# Designing a minibinder for a Zixibacteria CR-type domain

The target is a CR-type domain-containing protein from a candidate division Zixibacteria bacterium, and the sequence here may be just one of its domains. The binding site combines a surface of strands, where valines sit among charged and polar residues, with glycine-rich loops and the C-terminal tail.

Target sequence: MAMKIEIVERSGNAVVVECGSCRGTGESRHKRFCKACNGTGHVTLMCESEEIPIVSCSSCHGTGESQELVYCRACQGVGVVPAYGKYKIRKVERVD

The starting binder has 64 residues and meets the site with three helices and a connecting loop: QSPMMQFFANLKSSEERVRFAYRILKKNKKKNKMMMAEMFLREAKRIGDKEAEEYSLKVLKELQ

Modelled complex:
């Protein structure tokens, strides 16, 4: 079983990944503005250490949504998570 | 500044920065792409990366 995970870049314990809910667009179909990534299409996962694999969220299977276009709570809409360990999701601050 | 912009600034070459920005921007819808390209432009100017600055400007011009 191989899942293609869209990792943009990785350095140390920081991993920049494509947002699963909007697939990098910044706009979710249901809400037009993707809150999971703060509208940027990507987030940074701050992992416990480097080299931790990134895997599809088992709750939403990588979609970022749990049902009927509702954000998955397990991954907060991102669709991917570190395989193990604690982590934080960091979003770009929008300048409006 | 956000970890993404910090990551961008800490890349070791203009080529890596342009590649990173391209990967972030390519799927963005127009308004989000404009916002992100402006952020990359601002950061490229701050660190003195002329090539990344020019790329960011190119993206912004193409959206107009």
């Amino acid at each position: 079983m191989a899942m293609k995970i869209e990792i943009v870049e990785r350095s140390g314990n920081a991993v920049v990944v494509e947002c699963g809910s909007c697939r990098g667009t910044g706009e979710s179909r249901h809400k037009r503005f993707c809150k999971a990534c703060n509208g940027t299409g990507h987030v940074t996962l701050m992992c416990e250490s480097e080299e931790i694999p990134i895997v599809s969220c088992s709750s939403c299977h990588g979609t970022g949504e749990s049902q009927e276009l509702v954000y998955c709570r397990a991954c907060q809409g991102v669709g991917v998570v570190p395989a193990y360990g604690k982590y934080k999701i960091r979003k770009v601050e929008r300048v409006d | 500044q956000s970890p993404m912009m910090q990551f961008f600034a800490n890349l070791k070459s203009s080529e890596e920065r342009v590649r990173f920005a391209y990967r972030i921007l390519k799927k963005n819808k127009k308004k989000n792409k404009m916002m992100m390209a402006e952020m990359f432009l601002r950061e490229a100017k701050r660190i003195g990366d002329k090539e990344a600055e020019e790329y960011s400007l190119k993206v912004l011009k193409e959206l107009q």

All structures and binding effects below are computed estimates that experiments would have to confirm. Each design is made from, and compared with, the best design so far.

## 1. What does Met35Arg do in the binder's third helix?

Result: Computed binding goes down sharply. Met35 rests against the target's Arg94, and with arginine in its place the binder has no reliably predicted position. Repulsion between the two positive charges may contribute, as may the loss of methionine's nonpolar contact. The starting design stays.

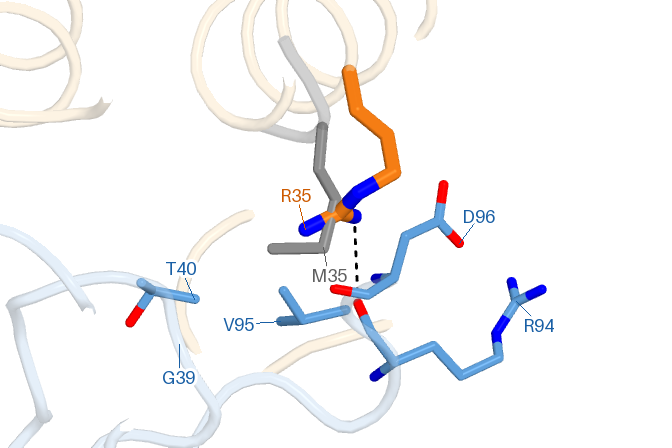
Met35Arg, with the old side chain gray, the new one orange and target residues, including Arg94, Val95 and Asp96, blue. Throughout, dashed lines are the polar contacts of just the one model drawn; the text counts only contacts that most of the models share.

## 2. How does Pro3Lys fare in the first helix?

Result: It brings a large predicted loss, so Pro3 remains. Proline's compact ring nestles against the target's Thr44, Met46 and Arg90. Lysine leaves the binding arrangement uncertain, perhaps because a long, positive side chain suits neither that space nor the nearby arginine.

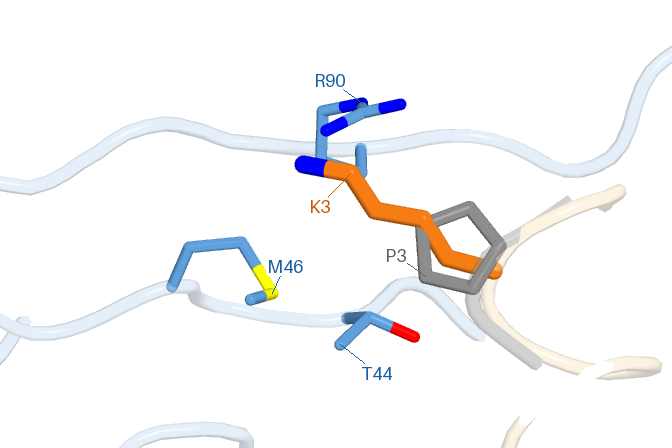
Pro3Lys laid onto the earlier pose, beside target Thr44, Met46 and Arg90.

## 3. What about Lys27Tyr, in the loop after the second helix?

Result: The mutation is predicted to weaken binding greatly and is dropped. Lys27 forms a salt bridge with the target's Glu18 and touches its Gly24. Neutral tyrosine cannot supply that charge pairing, which may be why no convincing complex emerges.

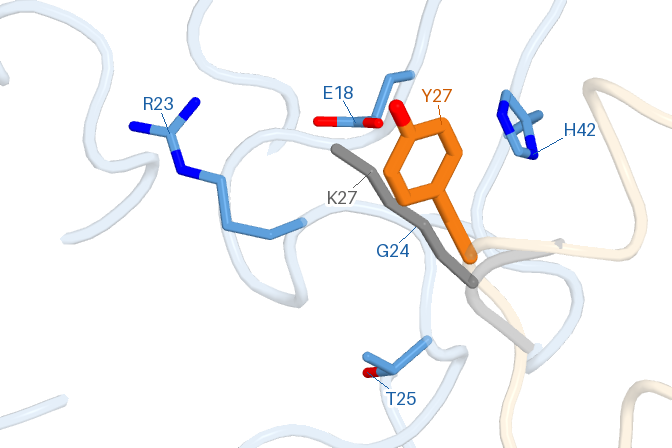
Lys27Tyr overlaid on the earlier pose, near target Glu18, Gly24 and His42.

## 4. How does the smaller side chain of Met35Ser compare?

Result: Computed binding falls steeply, and Met35 stays. Serine is probably too short to reproduce the contact with the target's Arg94, and the binder's placement becomes unclear. Since serine is uncharged, repulsion alone cannot explain both losses at this position.

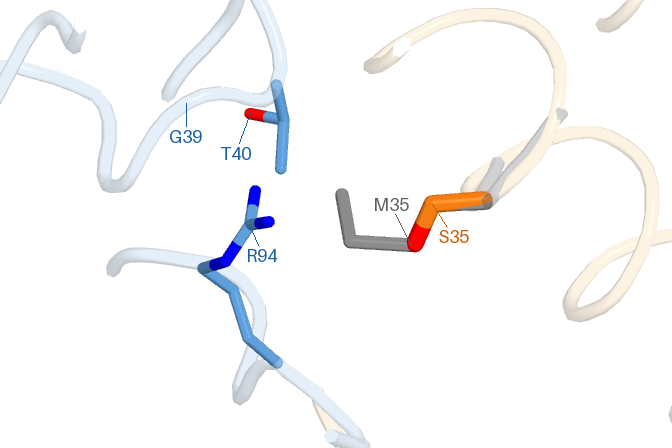
Met35Ser placed on the earlier pose, with target Gly39, Thr40 and Arg94.

## 5. What follows from Phe20Leu in the second helix?

Result: A large predicted loss follows, and Phe20 is retained. Its ring lies across the target's Val8, Glu9 and Val16. Leucine is also hydrophobic, but yields no dependable binding geometry, suggesting that the ring's breadth or flatness matters.

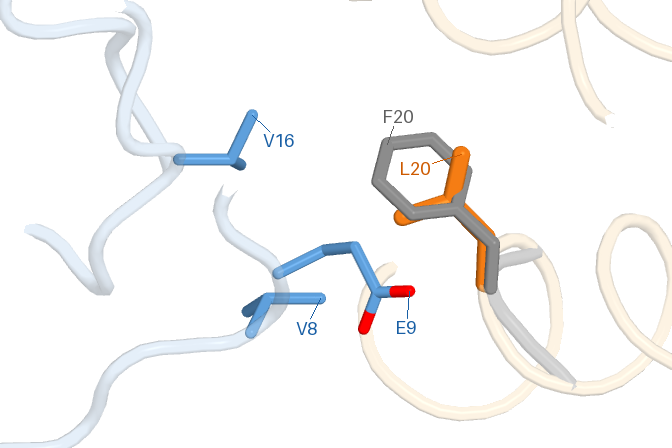
Phe20Leu superimposed on the earlier pose, against target Val8, Glu9 and Val16.

## 6. Where does Met35Gln leave the design?

Result: Computed binding drops far below that of the starting design, which stands. Glutamine is about as long as methionine, yet the binder cannot be placed with certainty. All three replacements so far are more polar than methionine, so the contact with the target's Arg94 may depend on nonpolar surface.

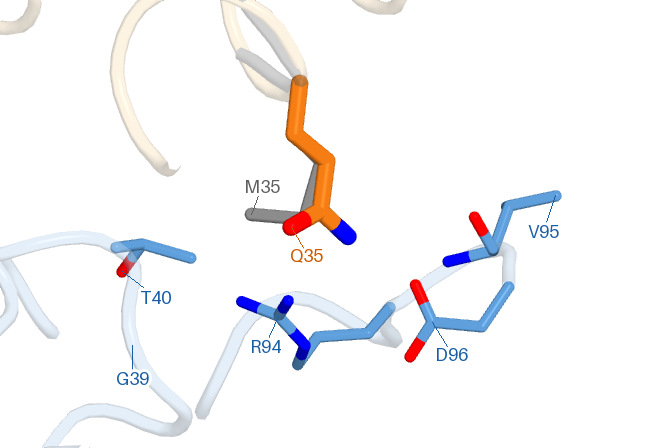
Met35Gln laid onto the earlier pose, near target Arg94, Val95 and Asp96.

## 7. What happens with Phe7Trp in the first helix?

Result: Tryptophan is predicted to weaken binding severely and is not kept. Phe7 fits against the target's Glu9, Arg10, Ser11 and Val16. The larger double ring may crowd these strand residues, although the modelled complex is too uncertain to show it.

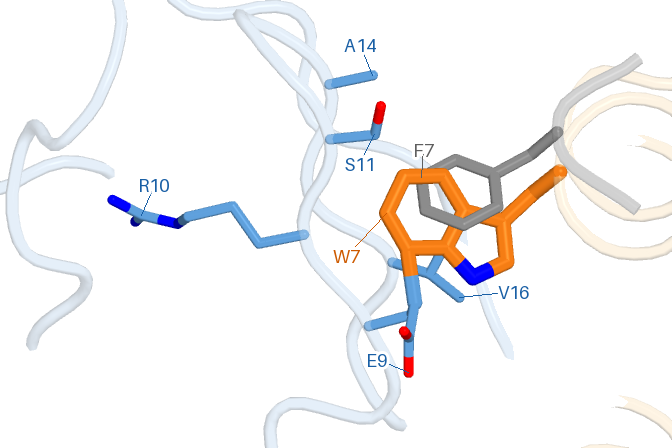
Phe7Trp beside target Glu9, Arg10, Ser11 and Val16.

## 8. What does reversing a charge with Arg23Glu do?

Result: Computed binding goes down a long way, so Arg23 stays. From the second helix, it hydrogen-bonds to the backbone of the target's Ile7 and leans on its Val8. Glutamate is shorter and cannot donate such a bond, which could explain why the binder finds no clear position.

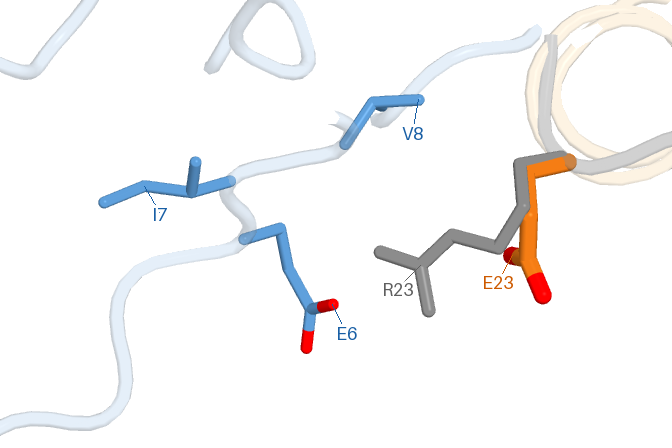
Arg23Glu overlaid on the earlier pose, with target Glu6, Ile7 and Val8.

## 9. And an aromatic ring there, with Arg23Phe?

Result: This too is a large predicted loss and is set aside. Phenylalanine could in principle cover the target's Val8, but no trustworthy arrangement appears. Both replacements remove arginine's positive charge and hydrogen-bond donors, so either feature may be important.

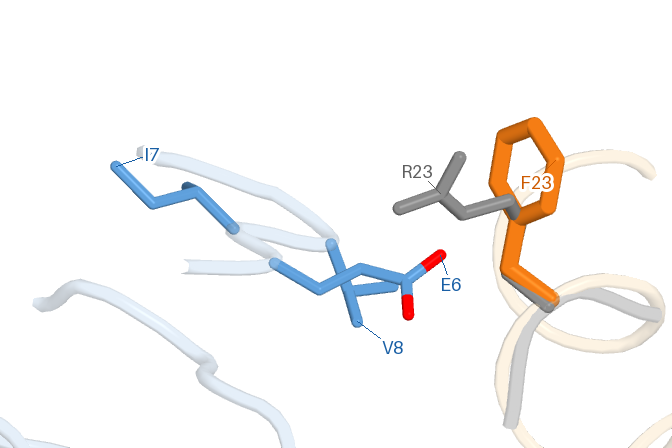
Arg23Phe next to target Glu6, Ile7 and Val8.

## 10. How does Asn32Leu play out in the third helix?

Result: Predicted binding weakens greatly, and Asn32 remains. Its amide hydrogen-bonds to the target backbone at Thr25, Gly26 and Gly39. Leucine has a similar size but no polar group, a likely reason the modelled interface becomes unreliable.

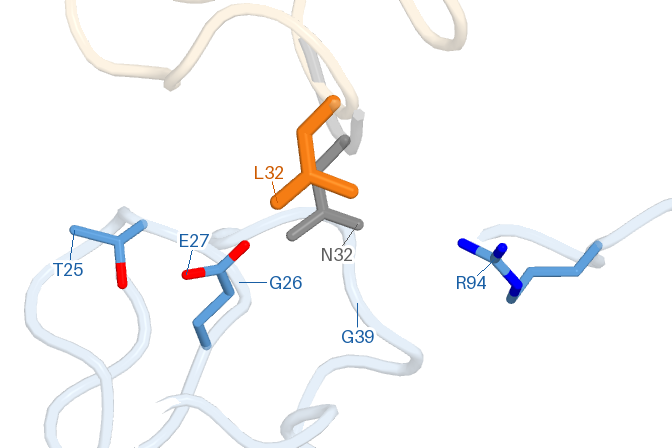
Asn32Leu among target Thr25, Gly26, Gly39 and Arg94.

## 11. What comes of adding a charge with Phe7Arg?

Result: Computed binding goes down heavily, and the mutation is discarded. Arginine might have paired with the target's Glu9, but no well-defined complex is predicted. Its charged tip is plausibly a poor substitute for a ring against the target's Val16.

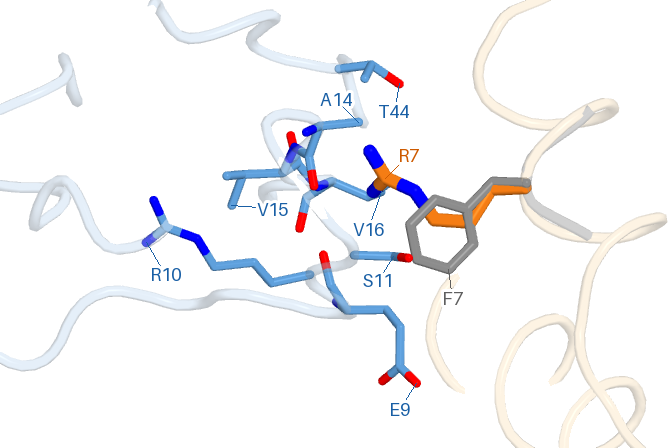
Phe7Arg placed on the earlier pose, near target Glu9, Arg10, Ala14 and Val16.

## 12. What does swapping isomers with Ile24Leu do?

Result: The predicted loss is large, leaving the starting design in place. Ile24, in the second helix, touches the target's Val8 and His42. Merely moving a side-chain branch puts the docking in doubt, which suggests that shape matters here.

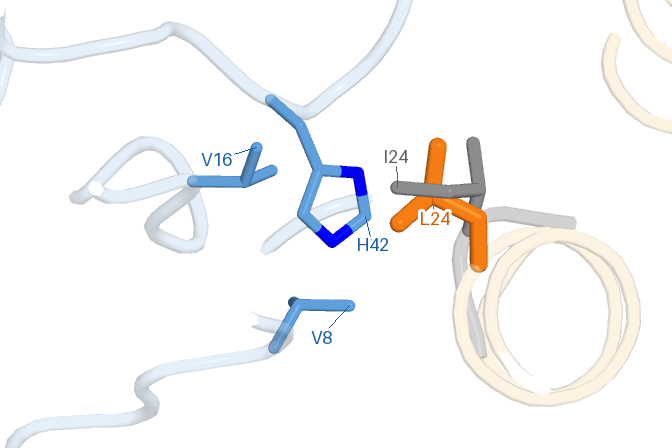
Ile24Leu with target Val8, Val16 and His42.

## 13. How does Met34Arg fare in the third helix?

Result: Computed binding goes up, making this the best design so far. Neither methionine nor arginine makes a consistent contact with the target here, so the contacts do not explain the gain. Arg34 is carried forward.

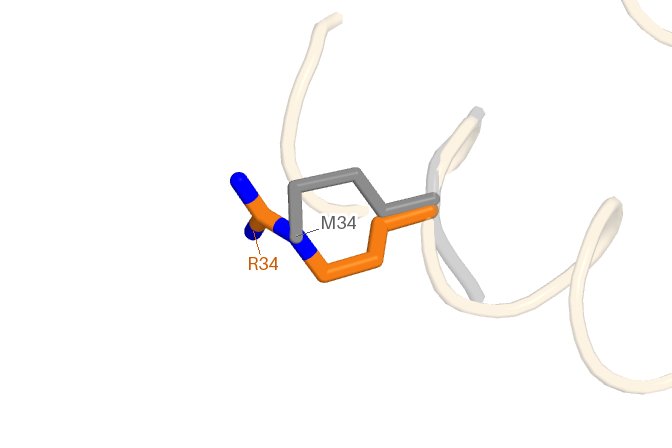
Met34Arg, with no target residue close enough to be drawn.

## 14. What does Phe20Leu do with Arg34 in place?

Result: It is again predicted to weaken binding greatly, and Phe20 stays. Without the ring on the target's Val8, Glu9 and Val16, the binder's position is once more unresolved. The same loss in both backgrounds supports a need for the larger, flatter side chain.

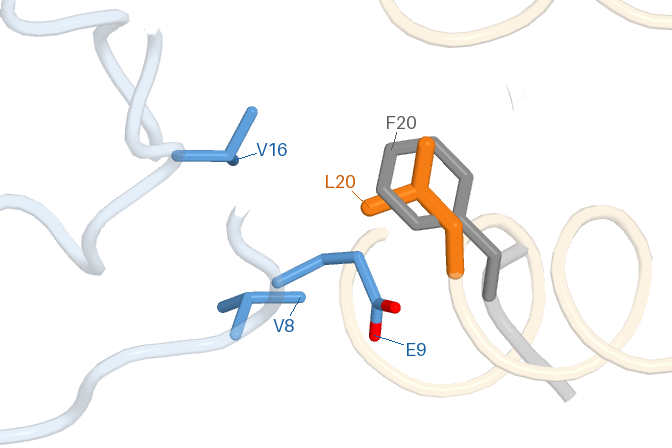
Phe20Leu facing target Val8, Glu9 and Val16.

## 15. What about Asn28Leu in the binder's loop?

Result: It gives a predicted gain, and Leu28 joins Arg34 in the best design so far. Asn28 hydrogen-bonds to the target backbone at Gly24 and Thr40, whereas leucine settles against the target's Thr25 and Thr40. The binder's Asn32 also loses its bond to the Thr25 backbone. Threonines offer nonpolar surface as well as hydroxyl groups, so the new packing may outweigh the lost hydrogen bonds.

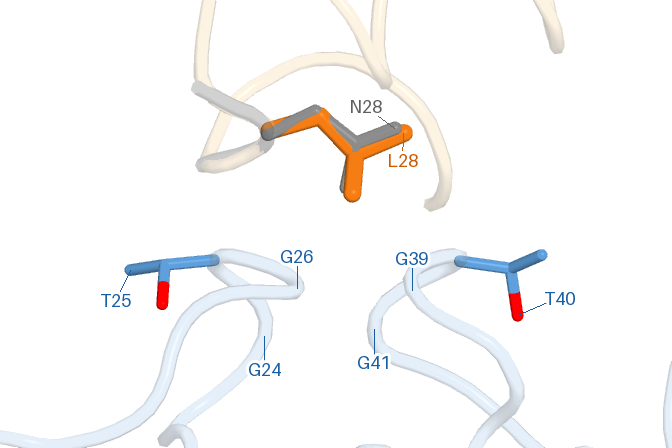
Asn28Leu beside target Gly24, Thr25 and Thr40.

## 16. What happens with Phe7Met in the first helix?

Result: Methionine is predicted to strengthen binding greatly and is kept. It preserves the ring's contacts with the target's Glu9, Ser11, Ala14 and Val16, giving up Arg10. Elsewhere, the binder's Met4 now reaches target Val16, and its Met35 reaches target Val95. Slimmer than tryptophan and, unlike arginine, nonpolar, methionine may let the whole binder settle more snugly.

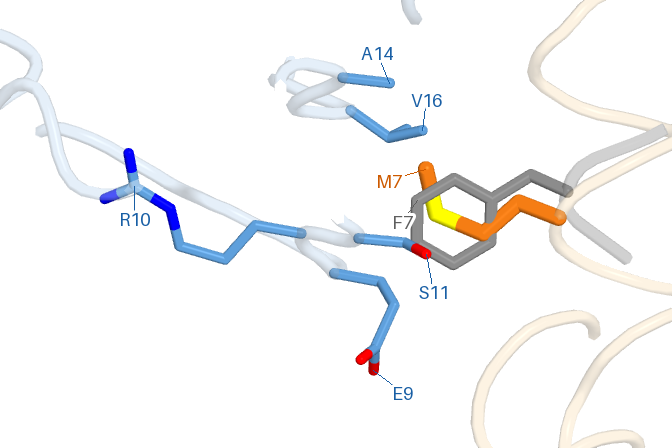
Phe7Met against target Glu9, Ser11, Ala14 and Val16.

## The final design

The best design overall carries Met34Arg, Asn28Leu and Phe7Met. It shows a large predicted gain over the start, and its interface is modelled with confidence.

Final sequence: QSPMMQMFANLKSSEERVRFAYRILKKLKKKNKRMMAEMFLREAKRIGDKEAEEYSLKVLKELQ

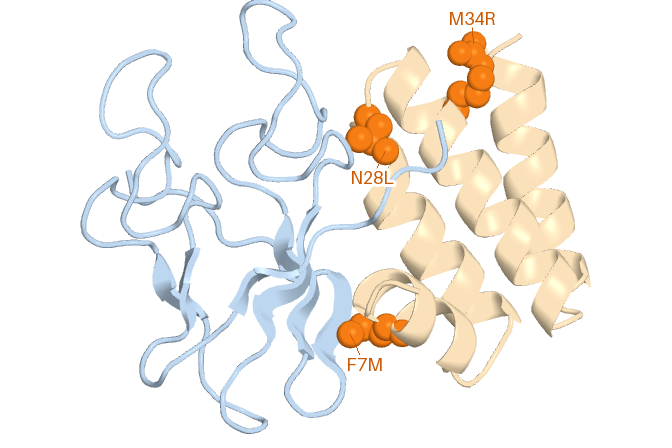
The final complex, with the target pale blue, the binder pale orange and the mutated side chains as orange spheres.

## What this target wants from a binder

Along the target's strands, the predictions favor nonpolar binder residues of particular shapes: compact Pro3, flexible Met7, aromatic Phe20 and branched Ile24. Against its loops and tail, they favor Leu28 by the threonines and Met35 along Arg94 and Val95. The binder's Met4, Met36 and Met39 add packing, though no mutation tests them.

The favored polar anchors on the binder are Lys27, paired with target Glu18, and Arg23 and Asn32, which hydrogen-bond to the target backbone. In the final model, the backbones of binder Leu28 and Lys29 also bond to target Gly24 and Thr25. Away from the contacts, Arg34 is preferred to methionine for reasons that remain unclear.

The predictions argue against removing those anchors, or giving the binder lysine at position 3, tryptophan or arginine at 7, or a polar side chain at 35. Even seemingly conservative swaps to leucine at 20 and 24 carry large predicted losses.